Substitutions in a nanobody against a Microvirga methyltransferase domain-containing protein

The nanobody covers a surface of helices, loops and a little strand on a methyltransferase domain-containing protein from Microvirga. Aspartates near the start of the target chain, a pair of arginines and several aromatic side chains all lie within this patch. All structures and binding effects described here come from computation, and none is an experimental measurement.

Target sequence: MLCFYDLSDEERCRRTASALMAGRTLLERWQALEAEGQNRWARRAQRAADWFIDANITRVLDLGCGTMTLERSLPTFIRYLPSDVVRRDDRTIVCDLNCDLPPKVEADGVACLGLLEYLLDPQQVLTELAGRHRVCVLSYNTTNTLPNLTIRRSHAWFNDFSQFDLERLFERAGWSVDRAERFGPTQMLWLLRTLPH

Starting nanobody: QVQLQESGGGSVQAGGSLKLSCAASGRTSSISYMGWFRQAPGQDREFVATIFKDGSAYYADSVKGRFTISRDNAKNTGYLQMNSLKPEDTAVYYCAAARRPGGDEVDFYDYWGQGTQVTVSS

The predicted pose of the binder on its target:
Amino acid sequence: MLCFYDLSDEERCRRTASALMAGRTLLERWQALEAEGQNRWARRAQRAADWFIDANITRVLDLGCGTMTLERSLPTFIRYLPSDVVRRDDRTIVCDLNCDLPPKVEADGVACLGLLEYLLDPQQVLTELAGRHRVCVLSYNTTNTLPNLTIRRSHAWFNDFSQFDLERLFERAGWSVDRAERFGPTQMLWLLRTLPH
Amino acid sequence: QVQLQESGGGSVQAGGSLKLSCAASGRTSSISYMGWFRQAPGQDREFVATIFKDGSAYYADSVKGRFTISRDNAKNTGYLQMNSLKPEDTAVYYCAAARRPGGDEVDFYDYWGQGTQVTVSS
């Protein structure tokens, strides 16, 4: 089975644009994950795990879990709840975040790692998450470092936020920024908290 | 699928300059990032720099301000201009290419060149 990145840049852009115009998830991006990518994002997953540990999180919902790299970085005392648009194993809470609300599960933390770029309405999703979870660890490839729209579409990304605009989106969605750091060549990583009531 | 060939290595005295080239052939349309790593004897491969199709570049702190990465997409060739060279820059320099963003860890790179030696004498 060919994976999405076996396609040319032009074909990837065309499929992304088509899915965006149709208002739906680009499912073929996710149906054939690359087997050799199991250690990809391990450093990002470790940083996220460290932040969940520091925040005394005991249960983590992993939205868009993929090959579950985050689970491999979490200590066993943190309960891991995987969710993805594709059933990855028998634990996977199957959820298409462009069609449905996020899973309604008990978890004090939620991870959005390599997720937001693929959402039609990231503010809606983050707003729903703020009502159920108190800590979010989130990554995003901002336009500050990757501004070219053709290139962004070639990666199946539906949206185009600067750091500034995205941080204001977090605030509108009910999240305050606790930490923000550059991660690798193109990403930012955030630790977000809801305010106690 | 993609072959990478480095050139431009050699010996230079401290304070000097070298320019490395990396020619890509094969299915080059799949390349999103081109990067450089280096390996000194007895050390792991160390990230040096990476450059994206639109010219956006990212550098290791140890080379920032001294090295410049560039690419010519029409020629499928990447370049590393190395200025103000120091003896600690002595290493085998490897060109690498990746299909997807992420870019400063070895595990993200799908294709590798054979390496070219850079020697900086004091």

At the start, CDR1 hydrogen bonds to target His155 and the backbone of Asp6, while CDR2 reaches target Asp9, Leu146, Asn148, Ile151 and Pro185. CDR3 spreads over target Tyr5, Arg40, Trp41, Arg43 and Trp157, among others. Each variant is made from the best design so far and compared with it, and its substitutions are carried forward only if it comes out ahead.

K53W/R100I, in CDR2 and CDR3, is predicted to bind more weakly than the start. Binder Lys53 forms a salt bridge with target Asp9, which tryptophan cannot do, and binder Arg100 lies against target Tyr5 and Arg40. The variant cannot be placed reliably on the target, so its contacts offer no explanation.

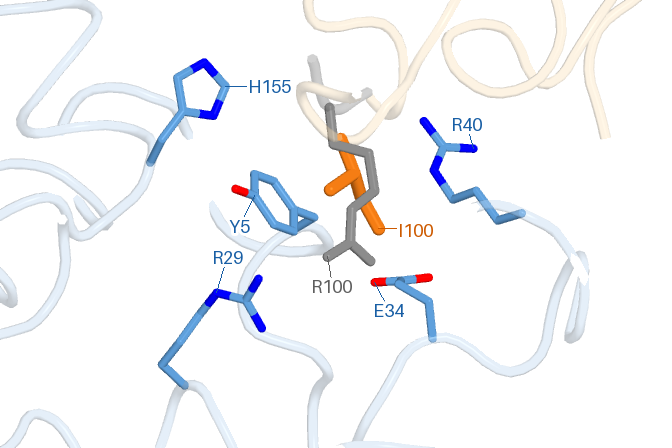
R100I is shown with the old side chain in gray, the new one in orange and target Tyr5, Arg29 and Arg40 in blue. Here and below, any dashes link polar atoms that lie close in one sampled model; the description keeps to bonds found in a majority of the models.

P101A, in CDR3, comes out far behind in the prediction. The proline rests against the rings of target His155 and Trp157, and with alanine the model finds no dependable binding arrangement. A methyl group may be too small to fill this aromatic site.

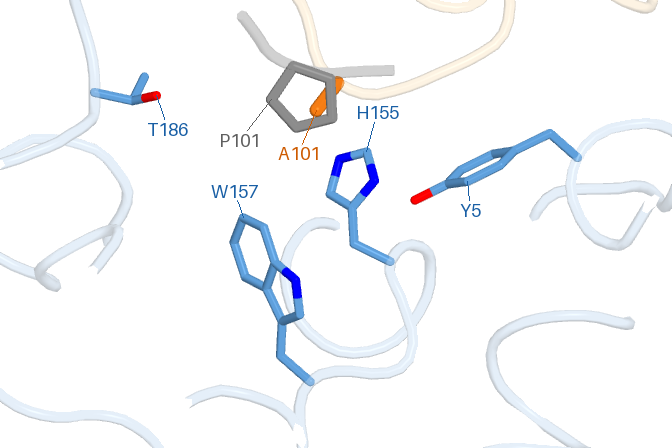
P101A is shown with target Tyr5, His155 and Trp157.

R100G/F108V, both in CDR3, is predicted to bind far more tightly and becomes the best design so far. Binder Arg100 holds a positive charge near target Arg29 and Arg40, whereas glycine only grazes target Tyr5 and His155. Val108 keeps the phenylalanine's contact with target Trp41 and hydrogen bonds to Arg40 through its own backbone. Binder Glu105 trades its salt bridge with target Arg43 for contact with Trp41 and hydrogen bonds to the Ala42 and Arg43 backbone, and binder Phe52 leaves target Leu146. Less repulsion and crowding plausibly let the loop settle, though neither substitution can be credited alone.

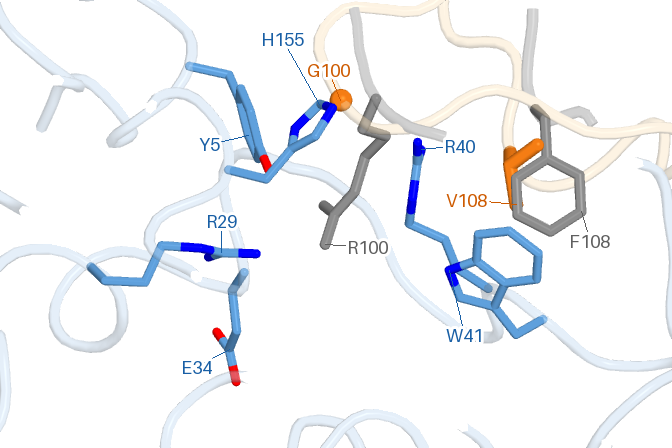
R100G/F108V is shown with target Tyr5, Arg29, Arg40 and Trp41.

R99F/G100S, at adjacent CDR3 positions, is far inferior by the score. Phenylalanine keeps Arg99's contact with target Tyr5 but gives up its salt bridge to Asp6. Serine adds a hydrogen bond to target Arg40, while binder Glu105 loses hold of target Trp41 and Ala42. Either the missing charge pair or a less flexible loop could be responsible.

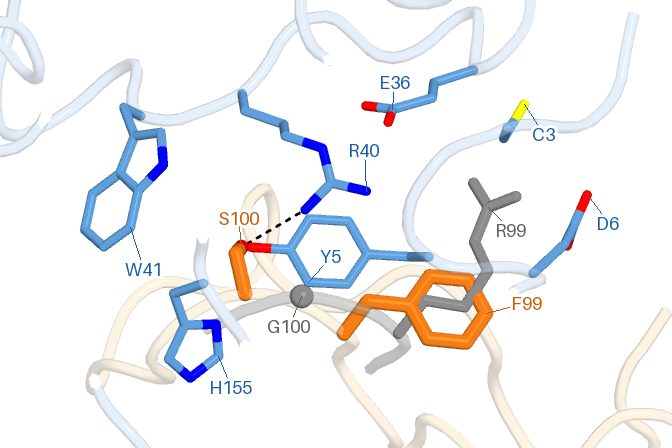
R99F/G100S is shown with target Tyr5, Asp6 and Arg40.

Y58R/P101A, in CDR2 and CDR3, is expected to hurt greatly. Binder Tyr58 lays its ring on target Pro185 and Thr186 and hydrogen bonds to the Thr145 backbone, while the proline meets target His155 and Trp157. The variant yields no trustworthy complex. Since P101A is already costly in the starting design, little can be concluded about the arginine.

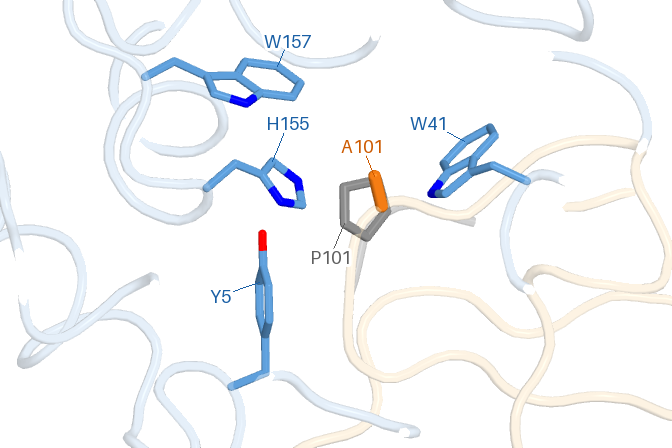
P101A is shown with target Trp41, His155 and Trp157.

Y33F/G100I, in CDR1 and CDR3, comes out behind in the prediction. Either ring at binder position 33 only skims the surface near target Thr186. Isoleucine leans on target Tyr5 and Trp41, where glycine offers little, and binder Phe52 regains target Leu146. These added contacts do not explain the loss.

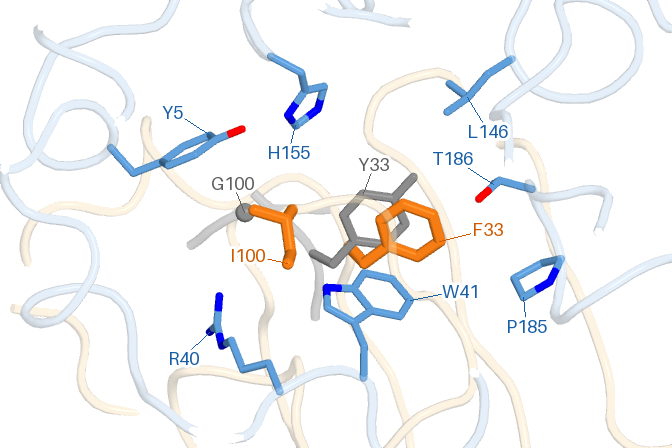
Y33F/G100I is shown with target Tyr5, Trp41, Leu146 and Thr186.

With R99H/D107A in CDR3, predicted binding is far weaker. Histidine stays against target Tyr5 but lacks the arginine's salt bridge to Asp6. Binder Asp107 sits against target Arg40 and Trp41 and hydrogen bonds to the backbone of Trp41 and Ala42, whereas alanine merely brushes target Asn39 and Arg40. Both substitutions remove polar anchors, and a restored salt bridge from binder Glu105 to target Arg43 apparently cannot compensate.

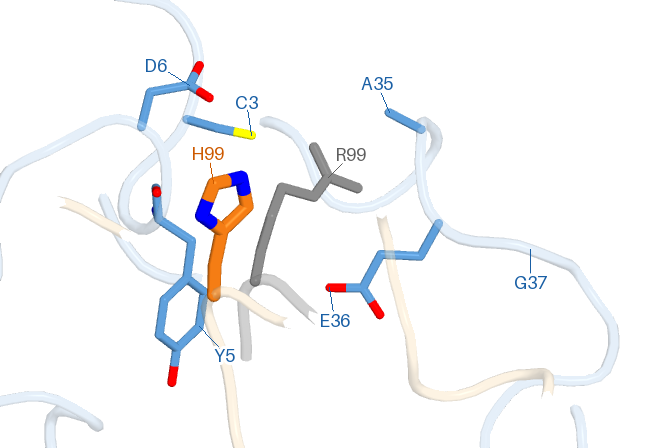
R99H is shown with target Tyr5, Asp6 and Ala35.

G100M/D107S, also in CDR3, is inferior by the score. Methionine adds contact with target Tyr5 and Arg40. Serine preserves the aspartate's hydrogen bond to the target Trp41 backbone but loses the one to Ala42. A short, neutral hydroxyl may only partly replace the carboxylate, although the bulk of methionine could also contribute.

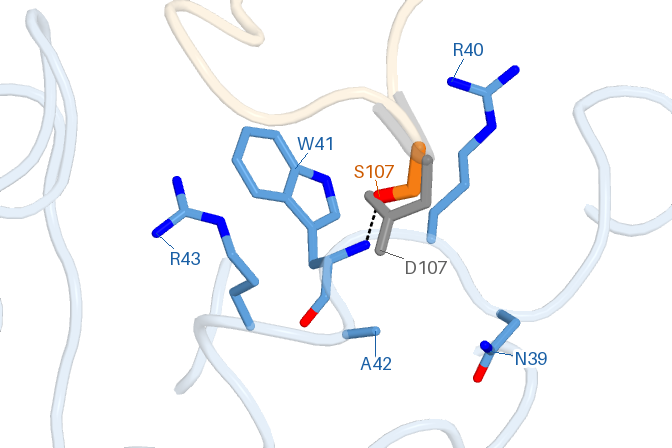
D107S is shown with target Arg40, Trp41 and Ala42.

D54R, a charge reversal in CDR2, is expected to hurt. Both side chains contact target Ile151, but only aspartate hydrogen bonds to target Asn148. The result suggests that a short hydrogen bond acceptor suits this amide better than a long, positively charged donor.

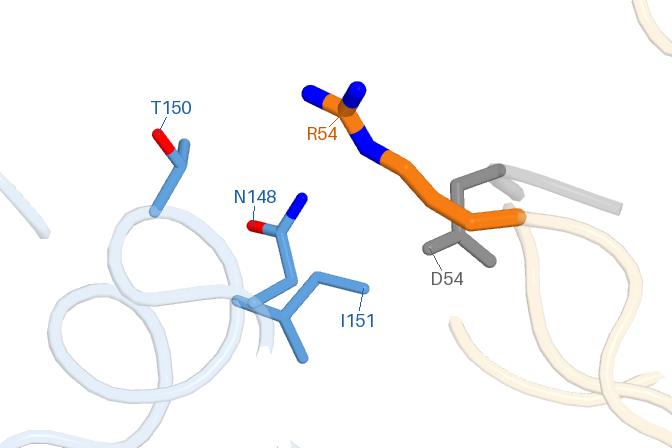
D54R is shown with target Asn148, Thr150 and Ile151.

G100N/G102S replaces two CDR3 glycines and falls far behind in the prediction. The glycines make only glancing contact, Gly100 with target Tyr5 and His155 and Gly102 with target Trp41, and the variant's placement is too uncertain to interpret. One or both may permit a backbone shape that residues with side chains adopt less easily.

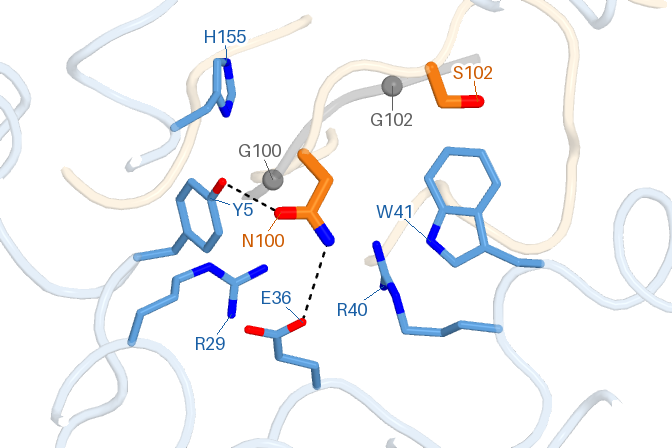
G100N/G102S is shown with target Tyr5, Arg40, Trp41 and His155.

E105Q, in CDR3, is predicted to bind more weakly. Glutamine lies against target Arg43 and Phe183, without the glutamate's contact with Trp41 or its hydrogen bonds to the Ala42 and Arg43 backbone. Neighboring binder Asp104 also loses its salt bridge to target Arg43. Because side chain size hardly changes, the negative charge is probably what matters.

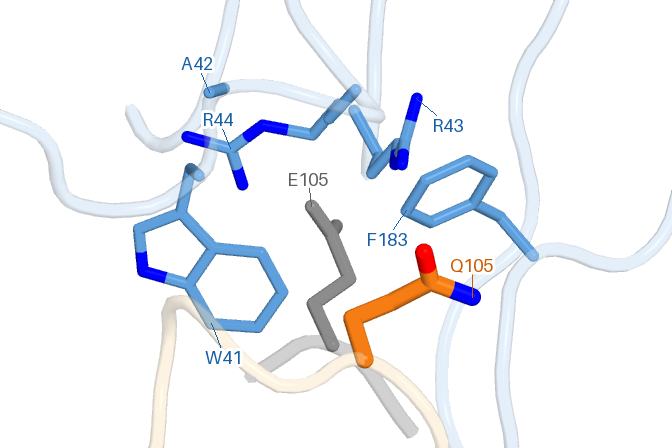
E105Q is shown with target Trp41, Ala42, Arg43 and Phe183.

E105Q/D107N turns two CDR3 acids into amides and is far inferior by the score. Glutamine again sits by target Arg43 and Phe183, and binder Asn107 abandons the backbone of target Trp41 and Ala42 for that of Asn39. The loss is larger than with E105Q alone, which suggests that the carboxylate at binder position 107 has value of its own.

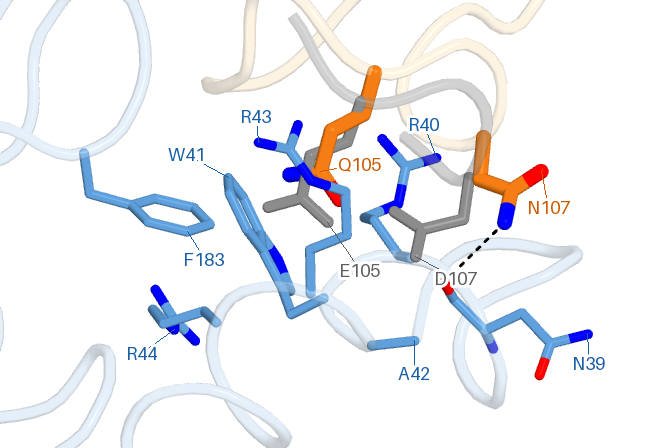
E105Q/D107N is shown with target Asn39, Trp41, Ala42 and Arg43.

The CDR3 pair P101G/D104W comes out far behind in the prediction. Glycine retains only faint contact with target Trp41 and His155, where proline presses on His155 and Trp157. The new tryptophan covers target Phe183, Gly184 and Pro185 but sacrifices the aspartate's salt bridge to Arg43. The wider coverage seems a poor exchange for a charge pair and a filled aromatic site, though the two effects cannot be separated.

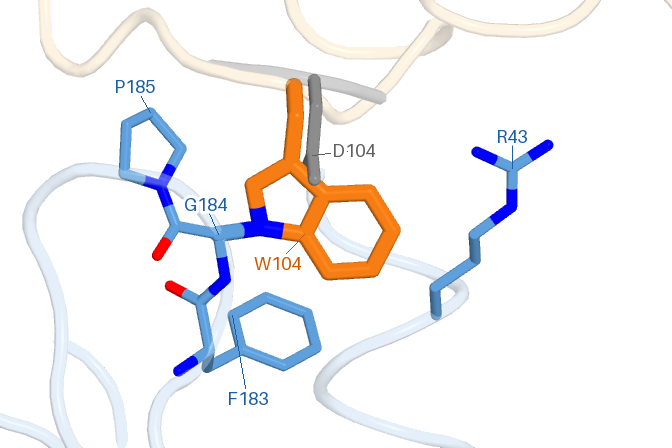
D104W is shown with target Arg43, Phe183, Gly184 and Pro185.

E105D shortens a CDR3 acid and is superior by the score, so it joins R100G/F108V in the best design so far. Glutamate reaches target Trp41 and the backbone of Ala42 and Arg43, whereas aspartate stays against Arg43 and forms a salt bridge with it. Removing a methylene appears to place the same charge better for pairing with the arginine.

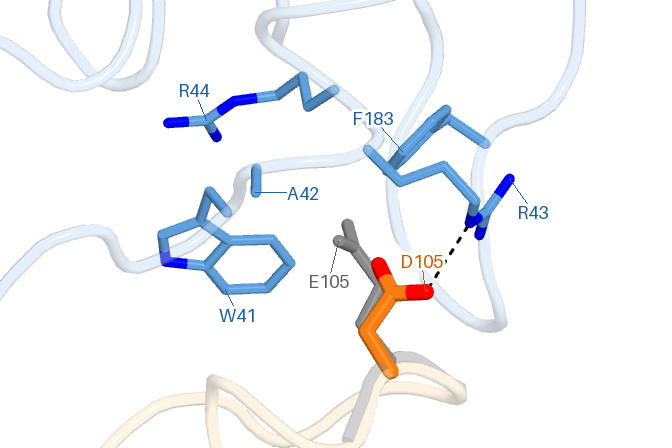
E105D is shown with target Trp41, Ala42 and Arg43.

G100F/D107E, in CDR3, is predicted to bind far more weakly. Phenylalanine contacts target Tyr5, Arg40 and Trp41. Glutamate extends the aspartate's hydrogen bonding along the target backbone to Arg43 but lets go of Arg40, and binder Arg99 loses its salt bridge to target Asp6. The larger side chains may push the loop off these anchors.

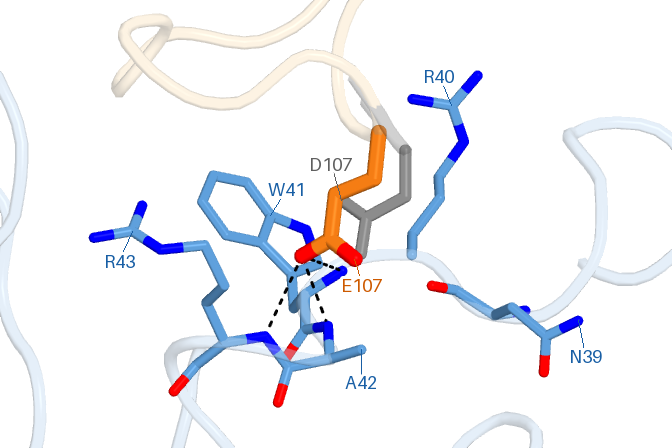
D107E is shown with target Arg40, Trp41, Ala42 and Arg43.

D110R, near the end of CDR3, is expected to hurt severely. Aspartate forms a salt bridge with target Arg40, while the new arginine scarcely reaches target Ala35. The backbone of binder Asp107 also loses its hydrogen bond to Arg40. Binder Arg99 no longer sits near that like charge, but the relief seems small beside the lost pairing.

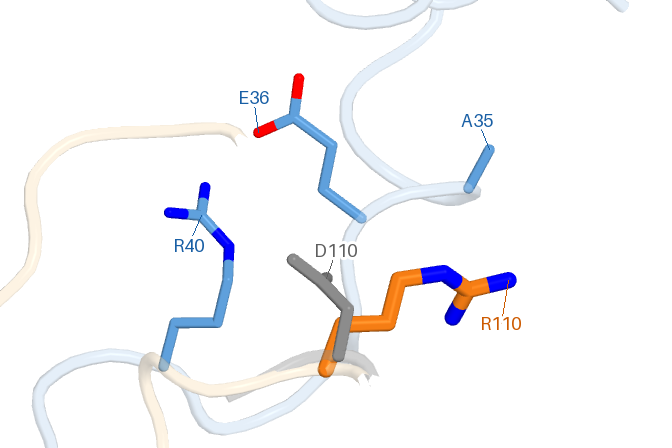
D110R is shown with target Ala35, Glu36 and Arg40.

D105V, in CDR3, is far inferior by the score. Valine touches target Arg43 and Phe183 but cannot replace the aspartate's salt bridge. Binder Asp104 loses its own bridge to Arg43, and binder Asp107 shifts from target Arg40 toward the Arg43 backbone. As with glutamine, a neutral residue here seems to unsettle the neighboring acids.

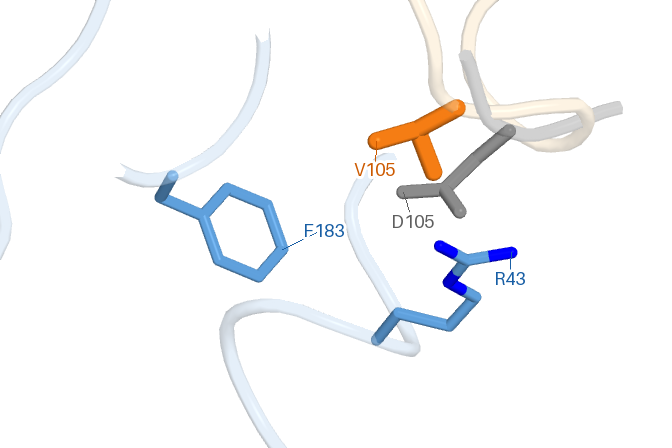
D105V is shown with target Arg43 and Phe183.

F52I/P101Q, in CDR2 and CDR3, comes out far ahead in the prediction, and both substitutions are kept. Isoleucine contacts target Ile151, as phenylalanine does. The proline at this stage lies on target Tyr5 and His155, whereas glutamine rests against target Trp41 and Trp157 and hydrogen bonds to Asn141. A longer side chain with a polar tip plausibly fills the aromatic site while reaching a new partner, but the share due to F52I is unknown.

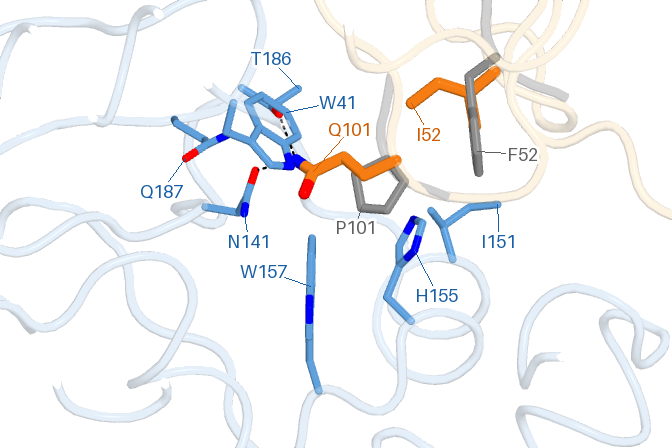
F52I/P101Q is shown with target Trp41, Asn141, Ile151 and Trp157.

The best design overall carries F52I/R100G/P101Q/E105D/F108V. It is predicted to bind far more tightly than the start, and its interface is modelled with confidence.

Final nanobody: QVQLQESGGGSVQAGGSLKLSCAASGRTSSISYMGWFRQAPGQDREFVATIIKDGSAYYADSVKGRFTISRDNAKNTGYLQMNSLKPEDTAVYYCAAARGQGGDDVDVYDYWGQGTQVTVSS

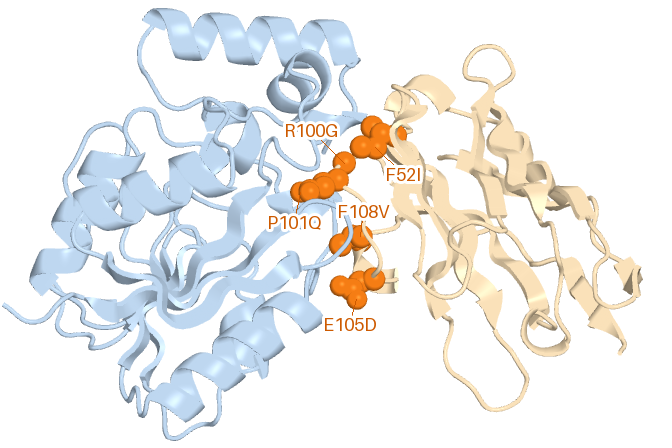
The whole final complex is shown with the target in pale blue, the binder in pale orange and the side chains that differ from the start as orange spheres.

Against this target, the predictions favor a CDR3 with short acidic side chains. Binder Asp104 and Asp105 pair with target Arg43, binder Asp110 pairs with target Arg40, and binder Asp107 hydrogen bonds to the backbone of target Trp41 and Ala42. Single substitutions support this most directly at positions 105 and 110. The favored positive charges face acids, with binder Arg99 at target Asp6 and binder Lys53 at target Asp9, though neither is tested alone.

At binder position 101, the predictions favor enough side chain to meet the target's aromatic rings, and the best design uses a glutamine that also reaches target Asn141. They favor glycine at binder position 100, valine at 108 against target Trp41 and isoleucine at 52 against target Ile151, all on the evidence of paired substitutions. Elsewhere in CDR2, binder Asp54 supplies an acceptor for target Asn148, and binder Tyr58 keeps a ring over target Pro185 and Thr186.

The changes to avoid, as modelled, are neutralizing or reversing the acids, shrinking position 101 and, less certainly, adding side chains at the glycines on either side of it. Extra hydrophobic contact is a poor guide here, since the variants that gain it while giving up a salt bridge to target Asp6, or the one made by binder Asp104, all come out behind.